Interviewer: What is the target?

Designer: An RCK N-terminal domain-containing protein from Bacillota, possibly just one domain of it.

Interviewer: The target sequence is: MYIIIVGCGKLGGKLARELADEGNDICIVDRDSNKLNGLGSGFNGQRITGIEFDSDKLKEAGIESADVLLAVTPDDNINITVSLIAEKIYNVKKIIARVNDPGKKYIYNTLEIEVIDPVQYEIEVLQSKLVMKNVEVISFLDNEYEIIEVFVNKQKEVLVGDIENRYSCLISGLVKNSEVRLPNKTDRIKSGDRIICTVQKKNKQALINLFNKEILL

The starting 68-residue minibinder is: RRELLLKMRYLLYYILNNTDDEDVIREYLRILVAFIDGEDTRAARRSFAAKNPDLMRGFERWHERNFG

Modelled complex:
């Protein structure tokens, strides 16, 4: 693929080296030639020094033939502007921008620019590490579903099938005596077990409460 | 049409760097999206300029200095 990376900071520079080493054709653009020089002689790609949204510099970078543009500068205003140019003027098929300031996210949304939102992602990870000790979030699948691991602290045994039906979830792993297995609906869940399940966010707290006797005190 | 969109991109960049007024930003974004969608934006662009004369004057000076 021919990929244009806009911004040669820590993310852009490392991404440029890694994608080039994977066999992609890379052009990286930054107005600061010192950042571009920091890539070193081992970088197998093109470097363009110039204003990141300057049409002449973007054409020199080959934007008319680019498969992908990644707008990853620390300046949202640059990322917004170059993404809009790439999409609306040069019809680049895949554009991804980094959101730096959450207060500017509405601009990306209005312009329908695909983003990564590292601040929001970090918030979600930190919040998950603050939840009760008996639960870990393994993956946020989308706005409605998560994969979680739950340590069971409940006196009464329950059936896997009953939990799946009651909470509309899928239990994909059952850990007993440190051994992981795929559960059947007739398997029993008891205190000391861990379960791995996919659950809707709306049912998550009820499921956690079923298995939790105030572990966080 | 392409020439106007290019100038509108510079104005967007200028607006984003020179005001935090969300109402101004949202109005300009609406005009820009309408223009991209092929709508006639001449009246809306004129109204925006009339409502924001200092911003537009600053933009014309900035644009001339950097790209003139």
């Amino acid at each position: 693929m021919y990929i244009i990376i806009v911004g040669c900071g820590k993310l852009g520079g490392k991404l440029a080296r890694e994608l080039a080493d994977e066999g992609n054709d890379i052009c990286i653009v930054d107005r600061d030639s010192n950042k571009l020089n920091g890539l070193g002689s081992g970088f197998n790609g093109q470097r363009i020094t110039g204003i990141e949204f300057d049409s002449d510099k973007l054409k020199e970078a080959g934007i008319e033939s680019a498969d992908v543009l990644l707008a990853v500068t620390p300046d949202d205003n640059i990322n917004i502007t170059v993404s809009l140019i790439a999409e609306k003027i040069y019809n680049v098929k895949k554009i991804i921008a980094r959101v730096n300031d959450p207060g500017k996210k509405y601009i990306y949304n209005t312009l329908e620019i695909e983003v990564i939102d590292p601040v929001q992602y970090e918030i979600e990870v930190l919040q998950s590490k603050l939840v009760m000790k008996n639960v870990e979030v393994i993956s946020f699948l989308d706005n409605e579903y998560e994969i979680i691991e739950v340590f069971v602290n409940k006196q009464k045994e329950v059936l896997v099938g009953d939990i799946e039906n009651r909470y509309s979830c899928l239990i994909s792993g059952l850990v007993k005596n440190s051994e992981v297995r795929l559960p059947n609906k007739t398997d029993r869940i008891k205190s000391g077990d861990r379960i791995i399940c996919t659950v809707q966010k709306k049912n998550k707290q009820a499921l956690i409460n079923l298995f939790n006797k105030e572990i966080l005190l | 049409r392409r020439e106007l969109l290019l100038k509108m991109r510079y104005l967007l960049y200028y607006i984003l760097n020179n005001t935090d007024d969300e109402d101004v930003i949202r109005e300009y974004l609406r005009i820009l999206v309408a223009f991209i969608d092929g709508e006639d934006t001449r009246a809306a662009r004129r109204s925006f300029a009339a409502k924001n004369p200092d911003l537009m004057r600053g933009f014309e000076r900035w644009h001339e200095r950097n790209f003139g």

Where does it sit?

Designer: Its first two helices lie across a largely helical surface of the target, running from Phe53 past Asn77, Ile85 and Ile89 to Tyr106 and Leu111. All structures and shifts in binding here are computed, with no measurement to confirm them.

Interviewer: What does L12F/L16P do in the binder's helix 1?

Designer: Leu12 grazes the target's Ile80, Leu84 and Leu111, while Leu16 rests against Asn77 and Ile80. The variant underperforms badly in silico, with no reliable placement. Proline probably disrupts the helix, though phenylalanine may contribute.

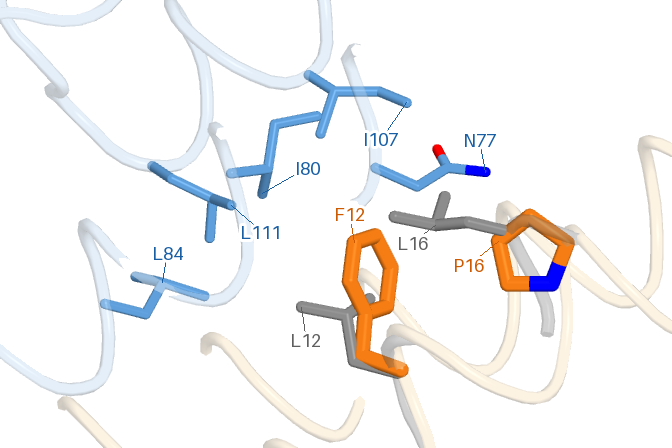
L12F/L16P near target Asn77, Ile80 and Leu84, with old side chains gray, new ones orange and target residues blue. In every panel, a dashed line is a polar contact in that particular model; the text counts only contacts that most of the models share.

Interviewer: And L5Y/Y13K, in the same helix?

Designer: Leu5 meets the target's Lys88 and Ile89, and Tyr13 lies among Phe53, Asn77, Ile78 and Thr81. This pair underperforms heavily in silico, leaving the docking uncertain. Lysine may be a poor substitute for a ring in that partly greasy patch.

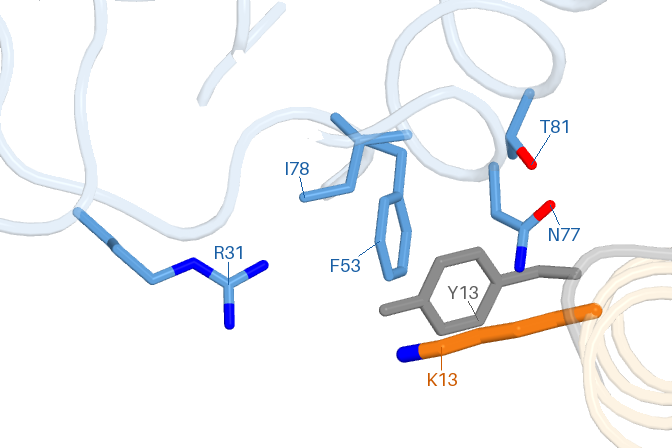
Y13K beside target Phe53, Asn77, Ile78 and Thr81.

Interviewer: How about Y10W/Y13N?

Designer: Both binder tyrosines touch the target's Phe53. In silico, the variant underperforms by a wide margin and finds no dependable position. Asparagine may be too short to replace Tyr13, or tryptophan too bulky for position 10.

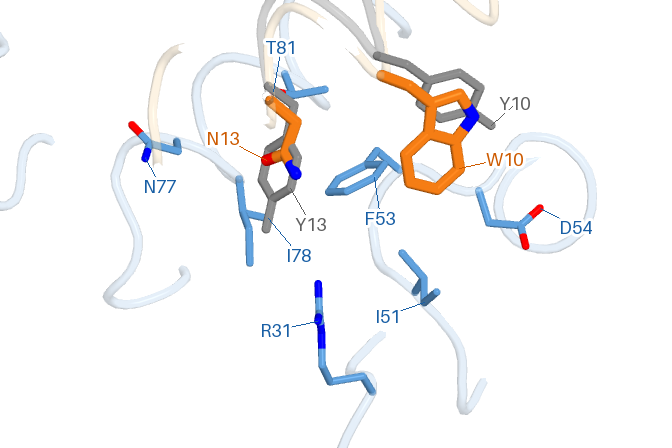
Y10W/Y13N around target Phe53, Asn77 and Ile78.

Interviewer: What happens with L16S/E22N?

Designer: Leu16 covers the target's Asn77 and Ile80, and Glu22, in helix 2, touches Tyr106. The variant underperforms severely in silico. Without a trustworthy complex, I cannot tell which change matters.

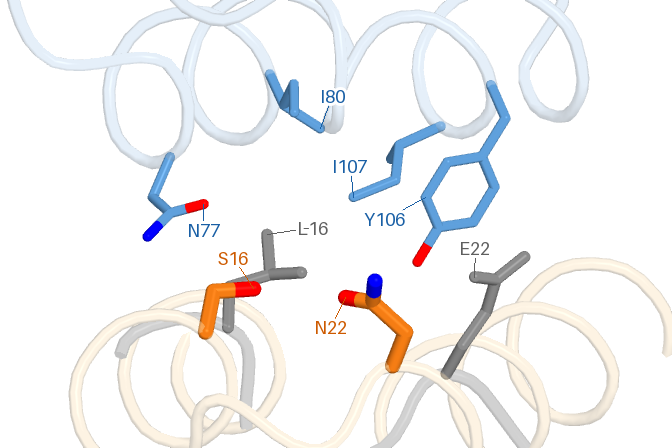
L16S/E22N with target Asn77, Ile80 and Tyr106.

Interviewer: And L6V/R9K?

Designer: In helix 1, Leu6 touches the target's Ile89, while Arg9 hydrogen-bonds to Ser55 and leans on Ile85. This underperforms the baseline in silico. Val6 still reaches Ile89. Lys9 trades the Ser55 bond for one to Leu84's backbone and lies along Leu84, Ile85, Lys88 and Ile89. Its charge may sit uneasily there.

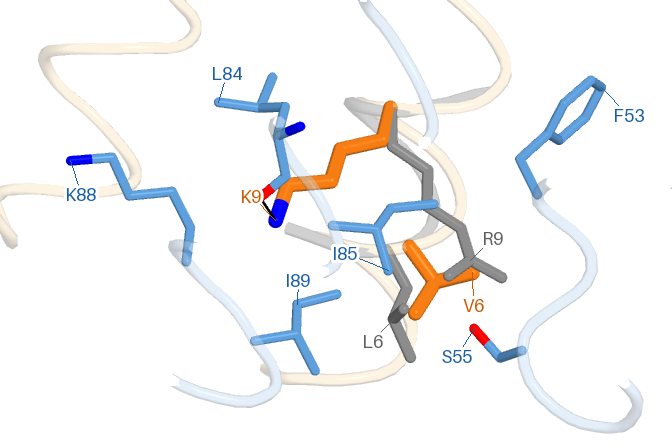
L6V/R9K near target Ser55, Leu84, Ile85, Lys88 and Ile89.

Interviewer: What about R2S/L16K?

Designer: Arg2 hydrogen-bonds to the backbone of the target's Ile89, and Leu16 sits by Asn77 and Ile80. The pair underperforms sharply in silico, with no convincing arrangement. Lysine's charge near the target's Ile80 and Lys104 could be responsible.

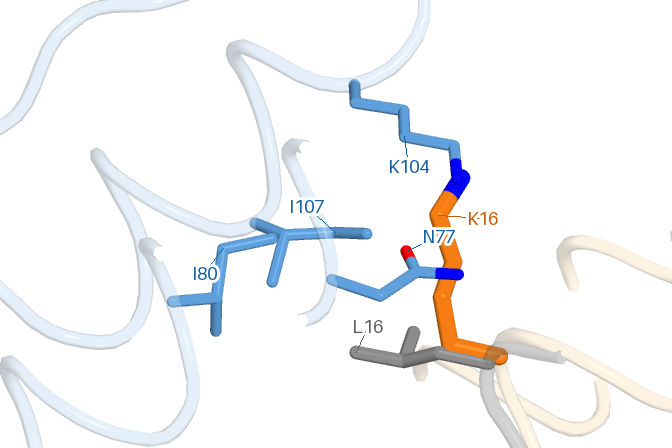
L16K, laid onto the earlier design's pose, near target Asn77, Ile80 and Lys104.

Interviewer: How does L29V/V33N fare in helix 2?

Designer: Leu29 nestles against the target's Ile107, Thr110 and Leu111, and Val33 only brushes the latter two. It greatly underperforms in silico. Val29 loses Ile107 and Asn33 stays marginal, although binder Arg9 gains Leu84. Shorter reach may be costly, and both replacements are weaker helix formers.

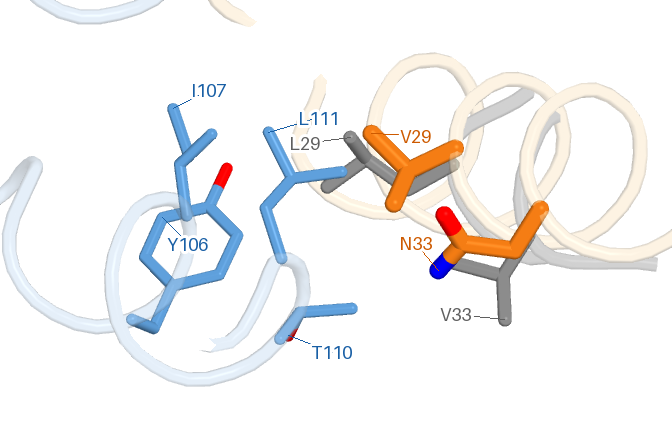
L29V/V33N facing target Ile107, Thr110 and Leu111.

Interviewer: And Y13N/E22W?

Designer: Tyr13 spans the target's Phe53, Asn77, Ile78 and Thr81, while Glu22 meets Tyr106. The result underperforms markedly in silico, and its position is unresolved. Y13N has now fared poorly with different partners, which casts suspicion on it.

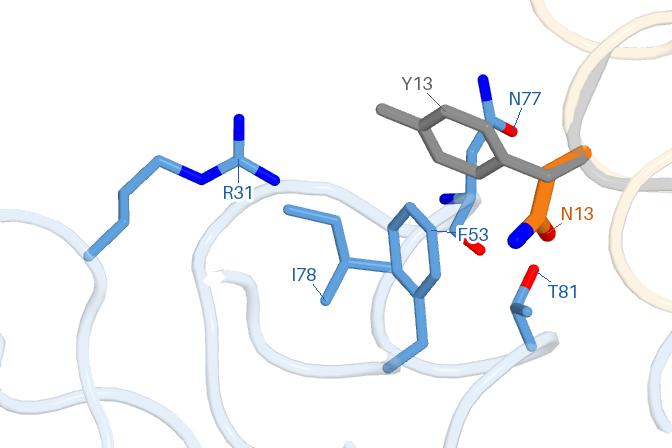
Y13N, laid onto the earlier design's pose, among target Phe53, Asn77, Ile78 and Thr81.

Interviewer: What does Y13F/R26Y do?

Designer: Tyr13 occupies that same patch, and Arg26 in helix 2 lies against the target's Tyr106. This variant underperforms drastically in silico, with no credible docking. Phenylalanine keeps the ring, so the hydroxyl may matter, but losing Arg26 could equally explain it.

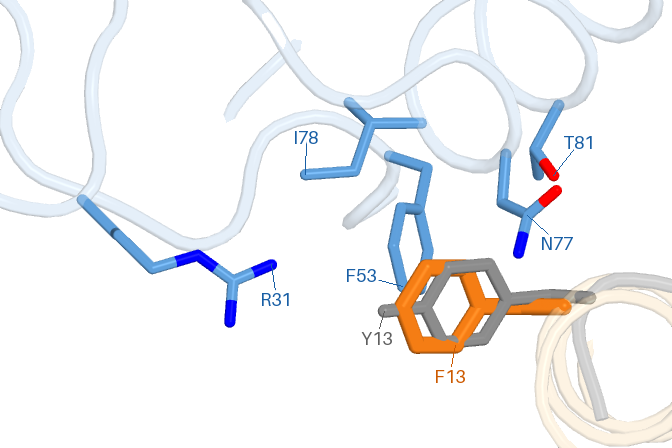
Y13F near target Phe53, Asn77, Ile78 and Thr81.

Interviewer: What about N17S/F67W?

Designer: Asn17 in helix 1 touches and hydrogen-bonds to the target's Asn77, while Phe67 in helix 4 has no lasting contact. The variant outperforms in silico and becomes the baseline. Ser17 keeps the hydrogen bond, and Trp67 reaches the target's Ile51, Phe53 and Asp54. The larger ring plausibly helps by covering that loop, though neither change is isolated.

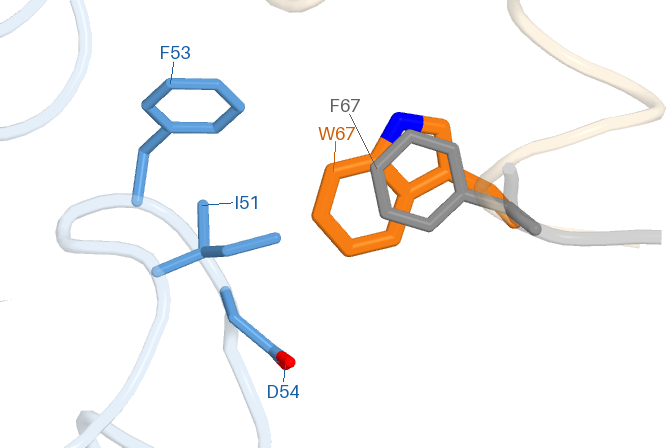
F67W beside target Ile51, Phe53 and Asp54.

Interviewer: And R9I/F35H on that baseline?

Designer: Arg9 now lies against the target's Leu84, Ile85 and Ile89, and Phe35 in helix 2 makes no steady contact. In silico, this strongly outperforms the baseline, so both changes carry forward. Ile9 keeps those neighbors and adds Thr81, while His35 stays off the target. Binder Leu5 gains Lys88 and Leu6 gains Ile85, though Ile25 loses Tyr106 and Ile107. This greasy patch likely prefers isoleucine to either arginine or lysine, but His35 could contribute indirectly.

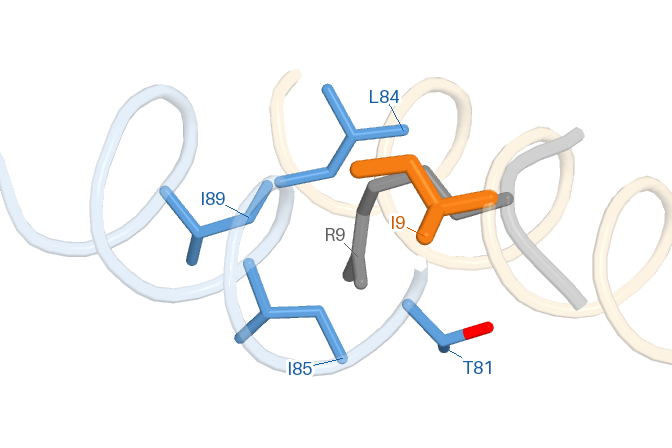
R9I among target Thr81, Leu84, Ile85 and Ile89.

Interviewer: How does Y13A/V33Y compare?

Designer: Tyr13 still meets the target's Phe53, Asn77, Ile78 and Thr81, and Val33 skims Thr110 and Leu111. It underperforms steeply in silico. Ala13 keeps only Thr81, and Tyr33 just grazes Thr110 and Glu112. Binder Ile9 loses Thr81, while Ile25 regains Tyr106 and Ile107. Removing the ring probably leaves a gap.

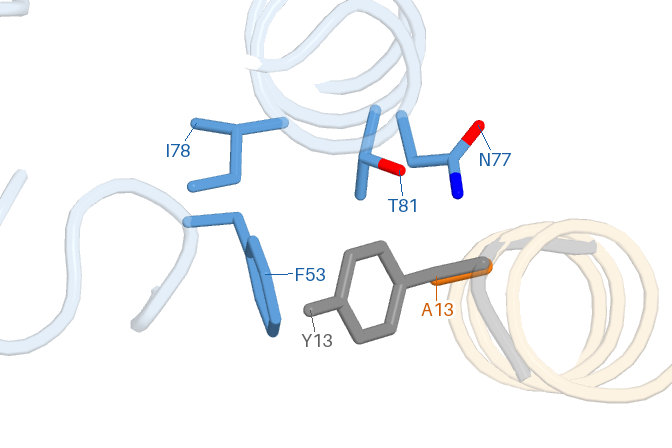
Y13A with target Phe53, Asn77, Ile78 and Thr81.

Interviewer: And Y10I/L16F?

Designer: Tyr10 now rests on the target's Phe53 and hydrogen-bonds to the backbone of Phe53 and Ser55. Leu16 touches Asn77 and Ile80, with its backbone bonded to Asn77. The pair underperforms in silico. Ile10 retains Phe53 but loses the hydrogen bonds. Phe16 adds Ile107, yet the bonds from binder positions 16 and 17 to Asn77 vanish. Binder Leu5 also leaves Lys88, and Trp62 leaves Phe53. The added bulk apparently cannot repay those losses.

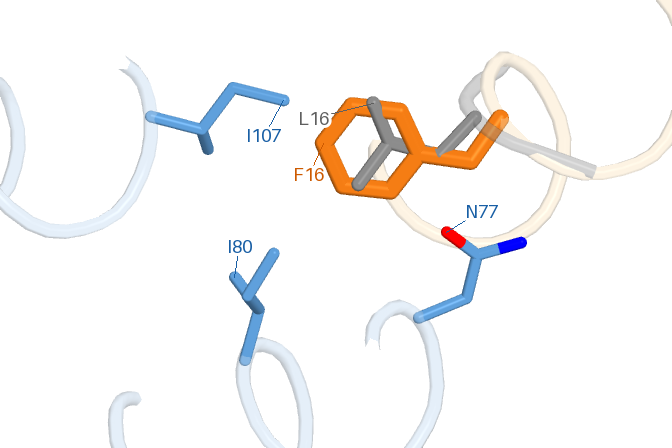
L16F near target Asn77, Ile80 and Ile107.

Interviewer: What happens with R2Y/L16T?

Designer: Arg2 touches the target's Ile89 and bonds to its backbone, while Leu16 adjoins Asn77 and Ile80. This roughly matches the baseline in silico and is not kept. Tyr2 touches Ile89 without the bond. Thr16 gives up leucine's packing but keeps the backbone bond to Asn77 and adds a side-chain bond. Binder Ile25 regains Tyr106 and Ile107, and Leu6 loses Ile89. Gains and losses may cancel, so position 16 seemingly need not be hydrophobic.

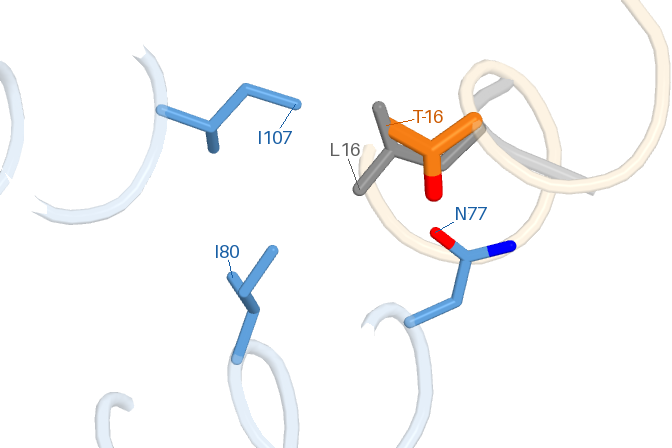
L16T near target Asn77, Ile80 and Ile107.

Interviewer: And L16F/I36E?

Designer: Leu16 has those same contacts, and Ile36 in helix 2 meets the target's Lys88. This underperforms in silico. Glu36 touches Lys88 without a modelled salt bridge. Phe16 again adds Ile107 as the Asn77 bonds from positions 16 and 17 disappear, and binder Ile9 loses Thr81. The repetition suggests that phenylalanine pries the helix away from Asn77.

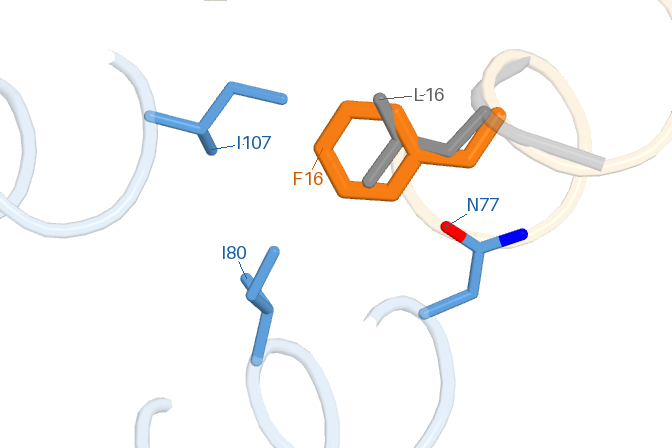
L16F alongside target Asn77, Ile80 and Ile107.

Interviewer: Which design comes out best?

Designer: The one carrying R9I/N17S/F35H/F67W, which far outperforms the start in silico and has a confidently predicted interface. Its sequence is: RRELLLKMIYLLYYILSNTDDEDVIREYLRILVAHIDGEDTRAARRSFAAKNPDLMRGFERWHERNWG

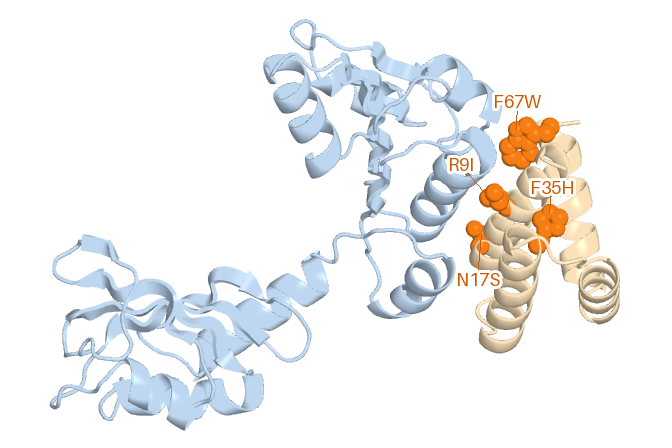
The final complex, with the target pale blue, the binder pale orange and side chains differing from the start as orange spheres.

Interviewer: What does this target want from a binder?

Designer: The predictions favor a hydrophobic face on helix 1, with Leu5, Leu6 and Ile9 covering the target's surface around Ile85 and Ile89. They favor tyrosines at 10 and 13, plus Trp62 and Trp67, around the target's Phe53. Near its Asn77, they favor Ser17's hydrogen bond and a modest side chain at 16, leucine or possibly threonine. In helix 2, they favor Leu29 reaching the target's Ile107 and Leu111, flanked by Arg26 at Tyr106 and Ile36 at Lys88.

They disfavor replacing Tyr13, charge at 9, shortening 29, and proline, lysine, phenylalanine or perhaps serine at 16. Because every change comes paired with another, each single-position preference remains an inference.